Researcher: A glutamate sits on a strand of this target, an adenosine deaminase from Cellulomonas sp. 14-74-6, with a helix and hydrophobic side chains nearby. We start from a 79-residue minibinder.

Target: MLGETAALVRDARIPLEVCPSSNLQTGVAATMADHPVDRLHRLGFEVTISCDNRLVSRTTLSREYALLVETFGWTLDDVRTTVDRAVRAAFVDDDTRERIAGRVDRTWPH

Starting binder: SPAGLVLRLLAREAKGRTETFFLDLEDSDAPPTRAQRRAYRAEGLGSPEAARARLRRFVRRVASGRMREPWILSIGPIN

The predicted pose of the binder on its target:
Amino acid sequence: MLGETAALVRDARIPLEVCPSSNLQTGVAATMADHPVDRLHRLGFEVTISCDNRLVSRTTLSREYALLVETFGWTLDDVRTTVDRAVRAAFVDDDTRERIAGRVDRTWPH
Amino acid sequence: SPAGLVLRLLAREAKGRTETFFLDLEDSDAPPTRAQRRAYRAEGLGSPEAARARLRRFVRRVASGRMREPWILSIGPIN
């Protein structure tokens, strides 16, 4: 089912940035339900969620996640997984990464 | 469509260099159709085979530690 090149991208844990509102505004997907983000997430791709403020003003990361919750039923665990991916992918030194990961863990809702 | 989902990917590097890739989520044993080849050309992606090879080379650069600058790979338009 999954193609060989796609499996290579997934298995190498290549981060894939998705900006839901920007993708809707620019026509990458006609509706949020048509966007491949949930399928990619469920297939184990290293999907991360961002705002693209260069193209879409008046959005926040919380509003981007709200679209995913409303459309695909993303849970708090789904959100946490993408946050953990983003921390892992960040171009920061190890001390900074550990500090950020610790803050996420301490502040995460239960 | 029997061909599956095709994604446009944009890599942006810290110094402004960009690369565009094309990813089929479901590879087929069948060769690309004339319509698929036309679509790739219209998007400036070359042939389906070349687009796949470019993406594989990018993945190998990342995996081998040869990417020296920060980069982001996004799903988005080719602009």

Modeller: Every structure and binding effect here comes from calculation, not experiment. Initially, the binder's third strand pairs with the target strand at Glu17, and its second helix lies against target Thr5, Leu8 and Val9.

Researcher: Substitutions are always in the binder, and each mutant is made from, and compared with, the running best. What about Leu7His, Val59Phe and Ile75Asp?

Modeller: Computed binding falls sharply, and no reliable complex emerges. Leu7 lay against target Pro36 and Leu40, Val59 against Leu8, Val9 and Ile14, and Ile75 against Val18. Polarity or bulk may disrupt these hydrophobic contacts, but the substitutions cannot be separated.

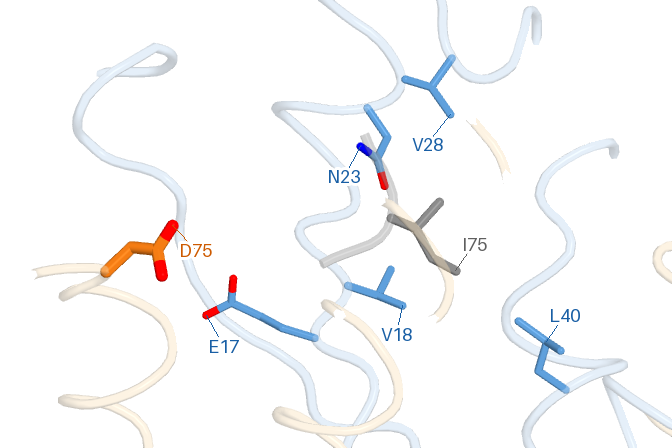
Ile75Asp overlaid on the earlier pose near target Glu17, Val18 and Asn23, with the old side chain gray, the new orange and target residues blue. Each close-up shows one of several predicted models, with close polar atoms joined by dashes; the description keeps to bonds found in a majority of the models.

Researcher: And Trp71Phe, just before the third strand?

Modeller: The predicted effect is neutral. The smaller ring keeps target Ile14 but loses Pro15 and Phe91, so tryptophan's extra reach seems dispensable.

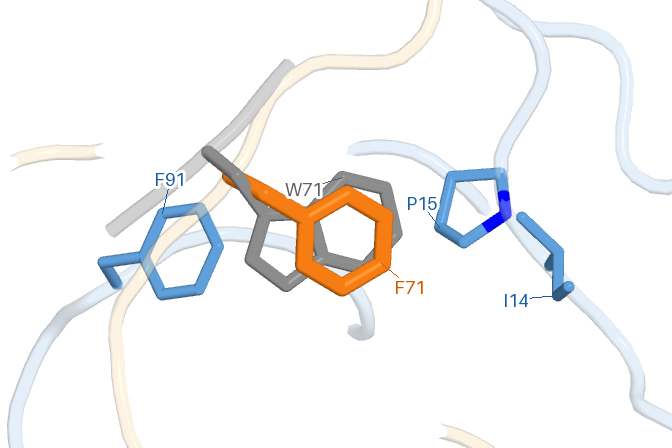
Trp71Phe beside target Ile14, Pro15 and Phe91.

Researcher: How do Asp27Tyr, Pro70Gly and Leu73Glu fare?

Modeller: Computed binding drops steeply. Leu73 touched target Leu16 and made a backbone hydrogen bond with Glu17; glutamate only grazes Glu17, perhaps repelled by its charge. Gly70 loses target Phe91, and Tyr27 has no lasting contact where aspartate had faint ones.

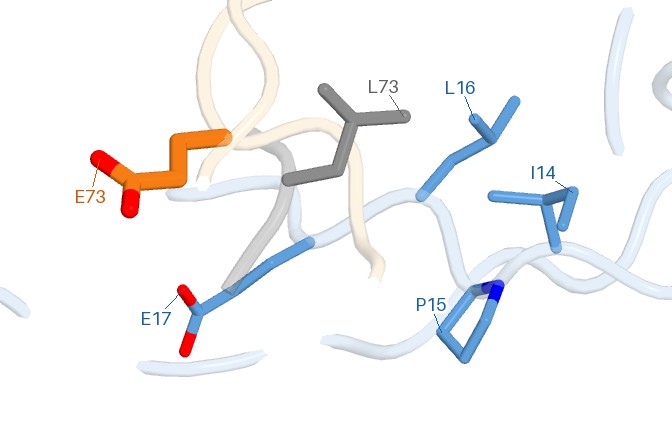
Leu73Glu beside target Ile14, Pro15, Leu16 and Glu17.

Researcher: What about Leu55Met and Arg56Asn in the second helix, with Ser74Ala?

Modeller: The predicted effect is negative. Met55 loosens against target Thr5 and Val9. Asn56 still hydrogen-bonds to Thr5 but loses arginine's Glu4 salt bridge and Leu8 contact, while Ala74 cannot keep serine's hydrogen bond to Glu17. Any of these could contribute.

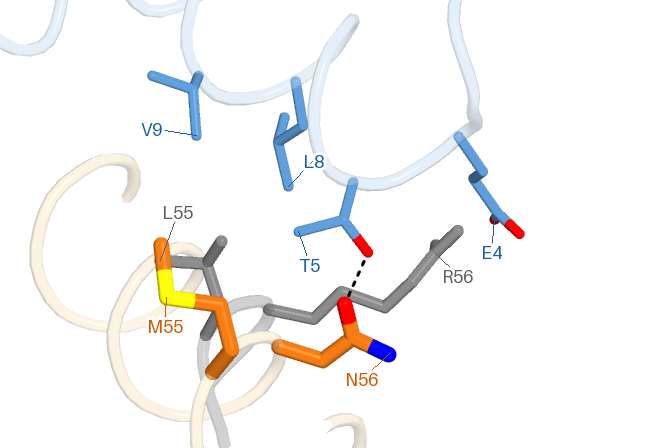
Arg56Asn and Leu55Met with target Glu4, Thr5, Leu8 and Val9.

Researcher: And Leu5Gln, Arg56Lys and Phe58Leu?

Modeller: Computed binding goes down. Lys56 preserves the salt bridge to target Glu4, but not the Thr5 hydrogen bond or Leu8 contact, so charge alone may not replace arginine. Gln5 still meets target Pro36, and Leu58 loses a marginal touch on Ile14.

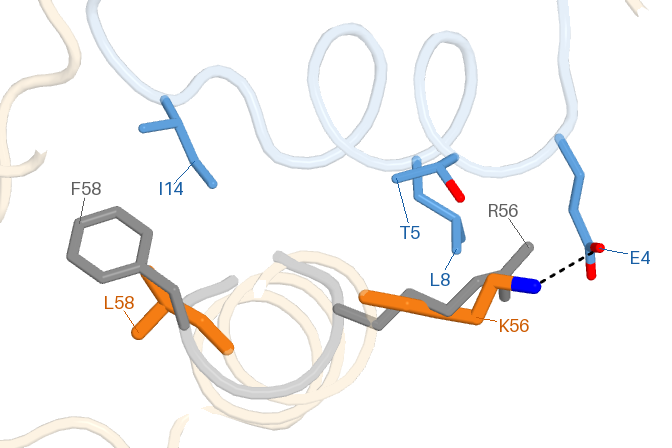
Arg56Lys and Phe58Leu with target Glu4, Thr5, Leu8 and Ile14.

Researcher: What happens with Leu7Asn, Leu9Tyr and Asp27Glu?

Modeller: The predicted effect is strongly negative, leaving no trustworthy placement. Binder Leu9 and Asp27 only skimmed the target, so suspicion falls on making Leu7 polar beside target Pro36 and Leu40, though it is not isolated.

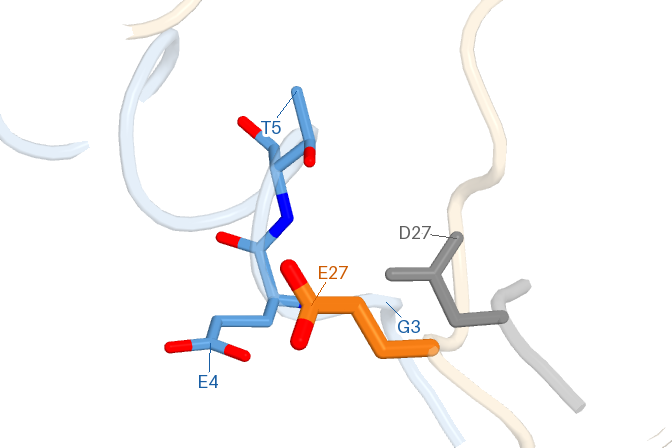
Asp27Glu overlaid on the earlier pose near target Gly3, Glu4 and Thr5.

Researcher: And Leu23Phe, on the second strand?

Modeller: Computed binding holds about level. The ring keeps target Ala6 and trades Thr5 for Phe45, apparently an even exchange.

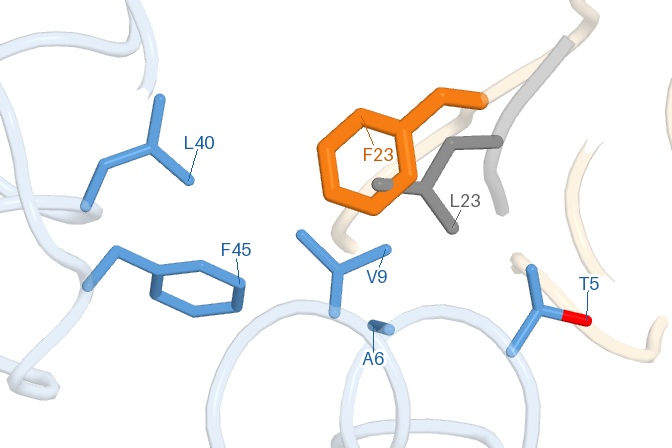
Leu23Phe among target Thr5, Ala6, Val9, Leu40 and Phe45.

Researcher: What does Ser74Arg do, on the third strand?

Modeller: Computed binding goes up, and this mutant becomes the running best. Serine hydrogen-bonded to target Glu17. Arginine forms salt bridges with both Glu17 and Asp52 and lies along Cys19; a long, positive side chain seems well matched to this acidic patch.

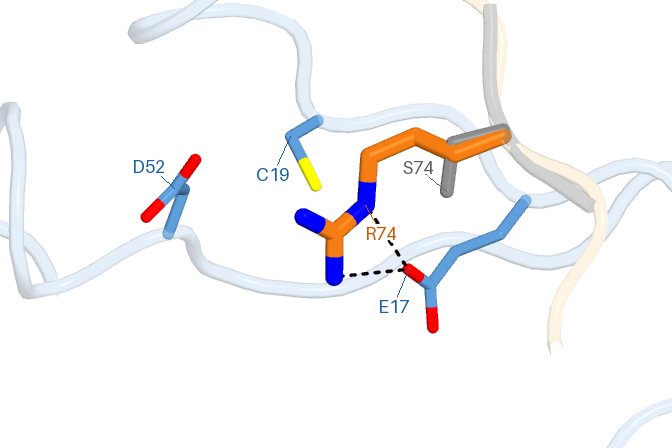
Ser74Arg with target Glu17, Cys19 and Asp52.

Researcher: And Pro70Glu, in the loop before that strand?

Modeller: Its predicted effect is negative. Both residues touch target Phe91, but proline's rigid, nonpolar ring may suit an aromatic neighbour better. Binder Arg74 also comes near the like charge of target Arg54.

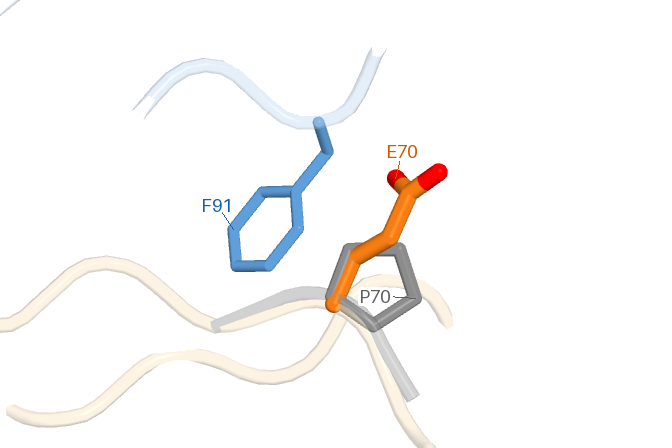
Pro70Glu beside target Phe91.

Researcher: What about Leu7Ala, on the first strand?

Modeller: Computed binding plunges. In the running best, Leu7 merely brushes target Leu16, so direct contact explains little. The binder shifts, bringing Ala7 to target Leu61 and separating binder Val59 from target Ile14. Leucine's bulk may support the binder's shape or seating.

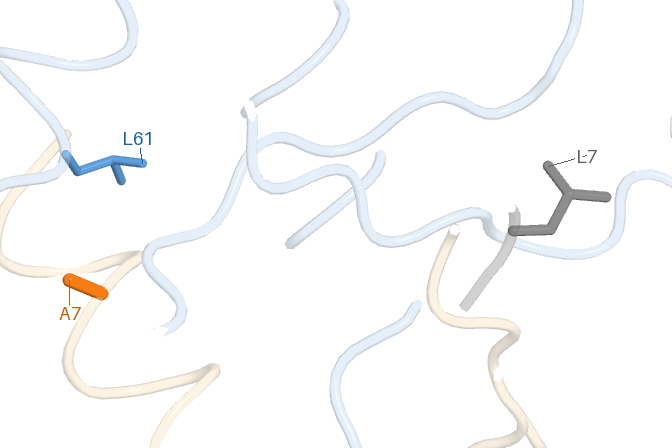
Leu7Ala near target Leu61, with the old binder overlaid on the new pose.

Researcher: And Leu7Gly, Asp24Ala and Pro77Trp?

Modeller: The predicted effect is heavily negative, and the binder moves. Pro77 rested on target Thr26 and Val28, whereas tryptophan only skims Val28 and its surroundings. Position 24 grazes target Ala6 either way, and Gly7 grazes Leu61. Given the alanine result, losing Leu7 might suffice.

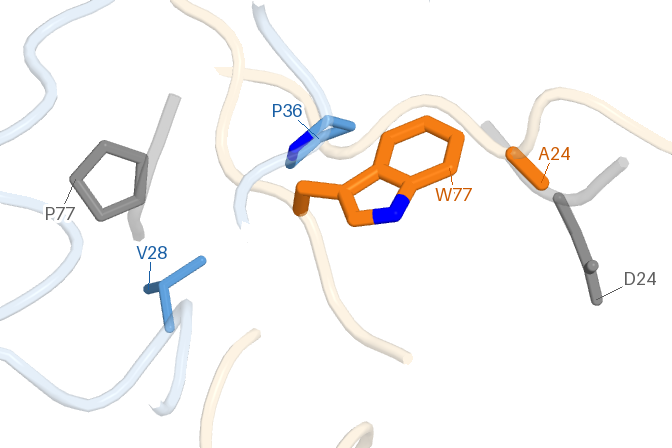
Pro77Trp and Asp24Ala with target Val28 and Pro36, the old binder overlaid on the new pose.

Researcher: How does Glu13Asn fare, on the first strand?

Modeller: Computed binding is essentially unchanged, so it is not kept. Glutamate had no stable partner, and asparagine just brushes target Phe91. Binder Ala14 and Ile72 gain contact with that ring, but contacts elsewhere lapse.

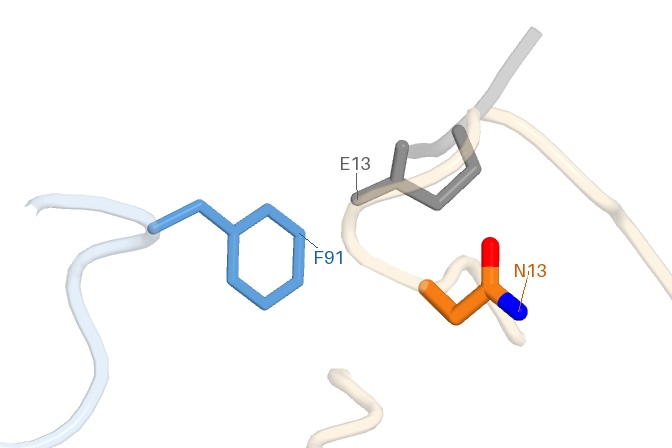
Glu13Asn near target Phe91, with the old binder overlaid on the new pose.

Researcher: What about Leu23Ile, Leu25Trp and Leu73Asp?

Modeller: Computed binding goes far down, with no dependable complex. Leu23 touched target Thr5 and Ala6, Leu25 met Arg39, Leu40 and Phe45, and Leu73 lay on Leu16. Tryptophan may crowd its site, and aspartate puts negative charge near Glu17, but neither is tested alone.

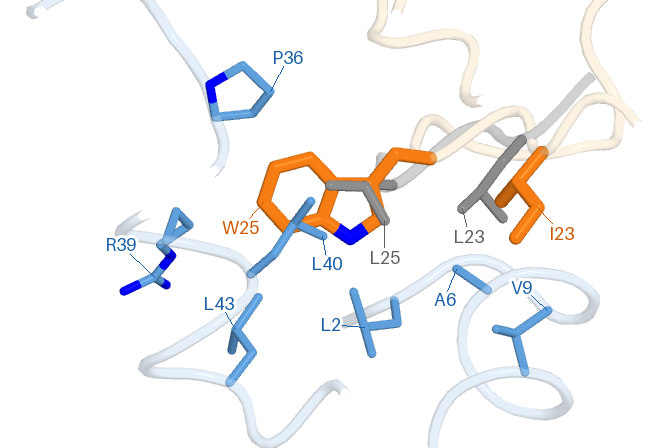
Leu25Trp and Leu23Ile near target Ala6, Val9, Pro36, Arg39 and Leu40.

Researcher: And Glu13Asn together with Ala14Pro and Gln36Leu?

Modeller: The predicted effect is positive, and all three carry forward into the running best. Binder Pro14 rests against target Phe91, where alanine had no lasting contact. Asn13 brushes that ring, and binder position 36 stays off the interface. Binder Arg12 also gains a salt bridge to target Glu17. Proline is a plausible contributor, though not isolated here.

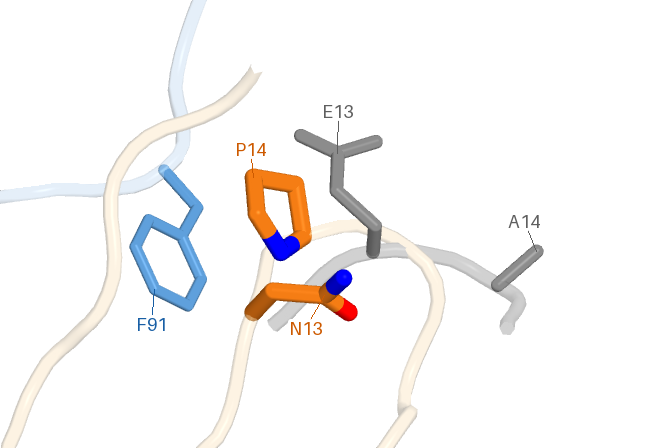
Ala14Pro and Glu13Asn near target Phe91, with the old binder overlaid on the new pose.

Researcher: What do Arg52His, Arg56Tyr and Ile75Val do?

Modeller: Computed binding declines greatly. Tyr56 hydrogen-bonds to target Glu4 but gives up the salt bridge, the Thr5 hydrogen bond and Leu8. Val75 keeps its backbone bonds, exchanging target Leu16 for Val18, and position 52 remains marginal. Losing Arg56 is a likely but unproven cause.

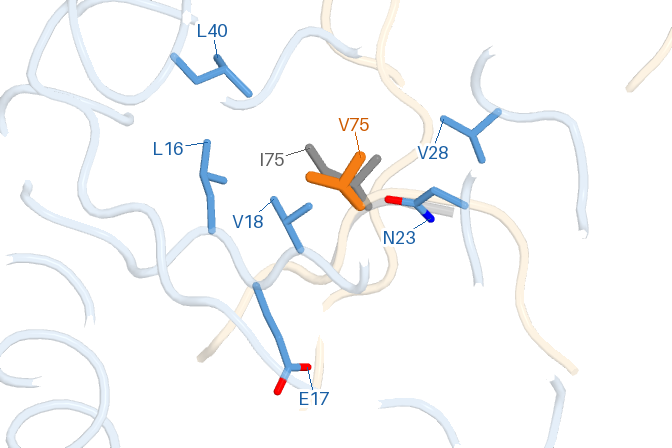
Ile75Val among target Leu16, Glu17, Val18 and Asn23.

Researcher: And Pro14Glu?

Modeller: The predicted effect is negative, and large. Glutamate loses the contact with target Phe91, and binder Arg12 loses its bridge to Glu17. This suggests proline both covers the aromatic ring and steadies its own loop.

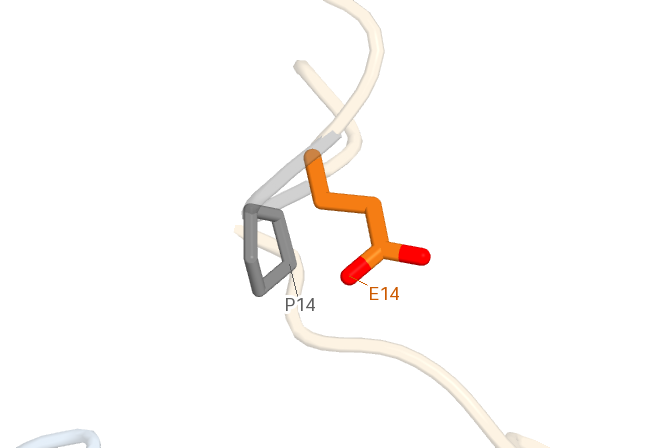
Pro14Glu, with the old binder overlaid on the new pose.

Researcher: What about Asn13Thr?

Modeller: Computed binding goes down. A faint touch on target Phe91 disappears, as do the salt bridges from binder Arg12 to Glu17 and binder Arg56 to Glu4. The effect may be indirect, with branched threonine altering the backbone before proline.

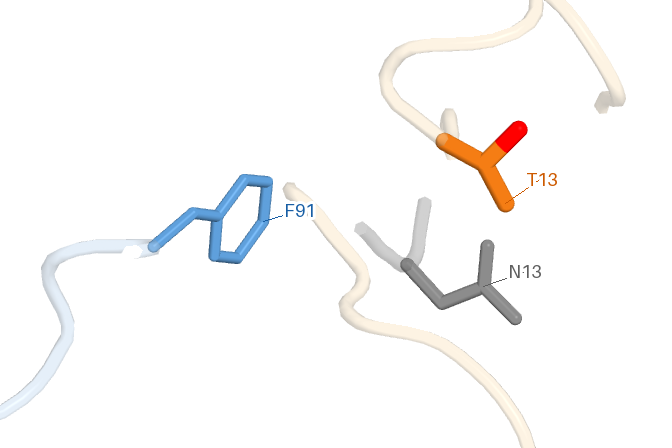
Asn13Thr near target Phe91.

Researcher: Which design is best overall?

Modeller: The one carrying Glu13Asn, Ala14Pro, Gln36Leu and Ser74Arg. Its predicted binding is far better than the start's, and its interface is modelled with confidence.

Final binder: SPAGLVLRLLARNPKGRTETFFLDLEDSDAPPTRALRRAYRAEGLGSPEAARARLRRFVRRVASGRMREPWILRIGPIN

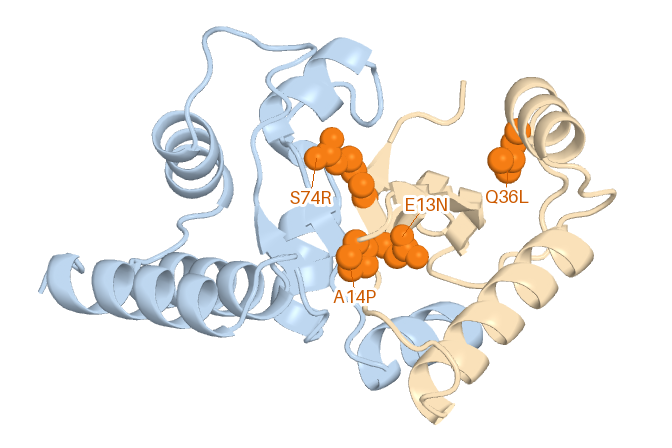
The final complex, target pale blue and binder pale orange, with side chains that differ from the start as orange spheres.

Researcher: So what does this target want from a binder?

Modeller: The predictions favor a strand paired with the target's around Glu17, with hydrophobic Leu73 and Ile75 flanking an Arg74 that reaches target Glu17 and Asp52. They favor binder prolines at 14 and 70 against target Phe91, with asparagine over threonine at 13. Leu7 needs its bulk, while positions 23 and 71 tolerate phenylalanine.

On less direct evidence, they favor binder Arg56 spanning target Glu4, Thr5 and Leu8, with aliphatic Leu55 and Val59 alongside and Leu25 against target Leu40. They disfavor shrinking binder Leu7, putting glutamate at binder positions 14 or 70 and, judging from combined substitutions, placing acidic residues at 73 or 75.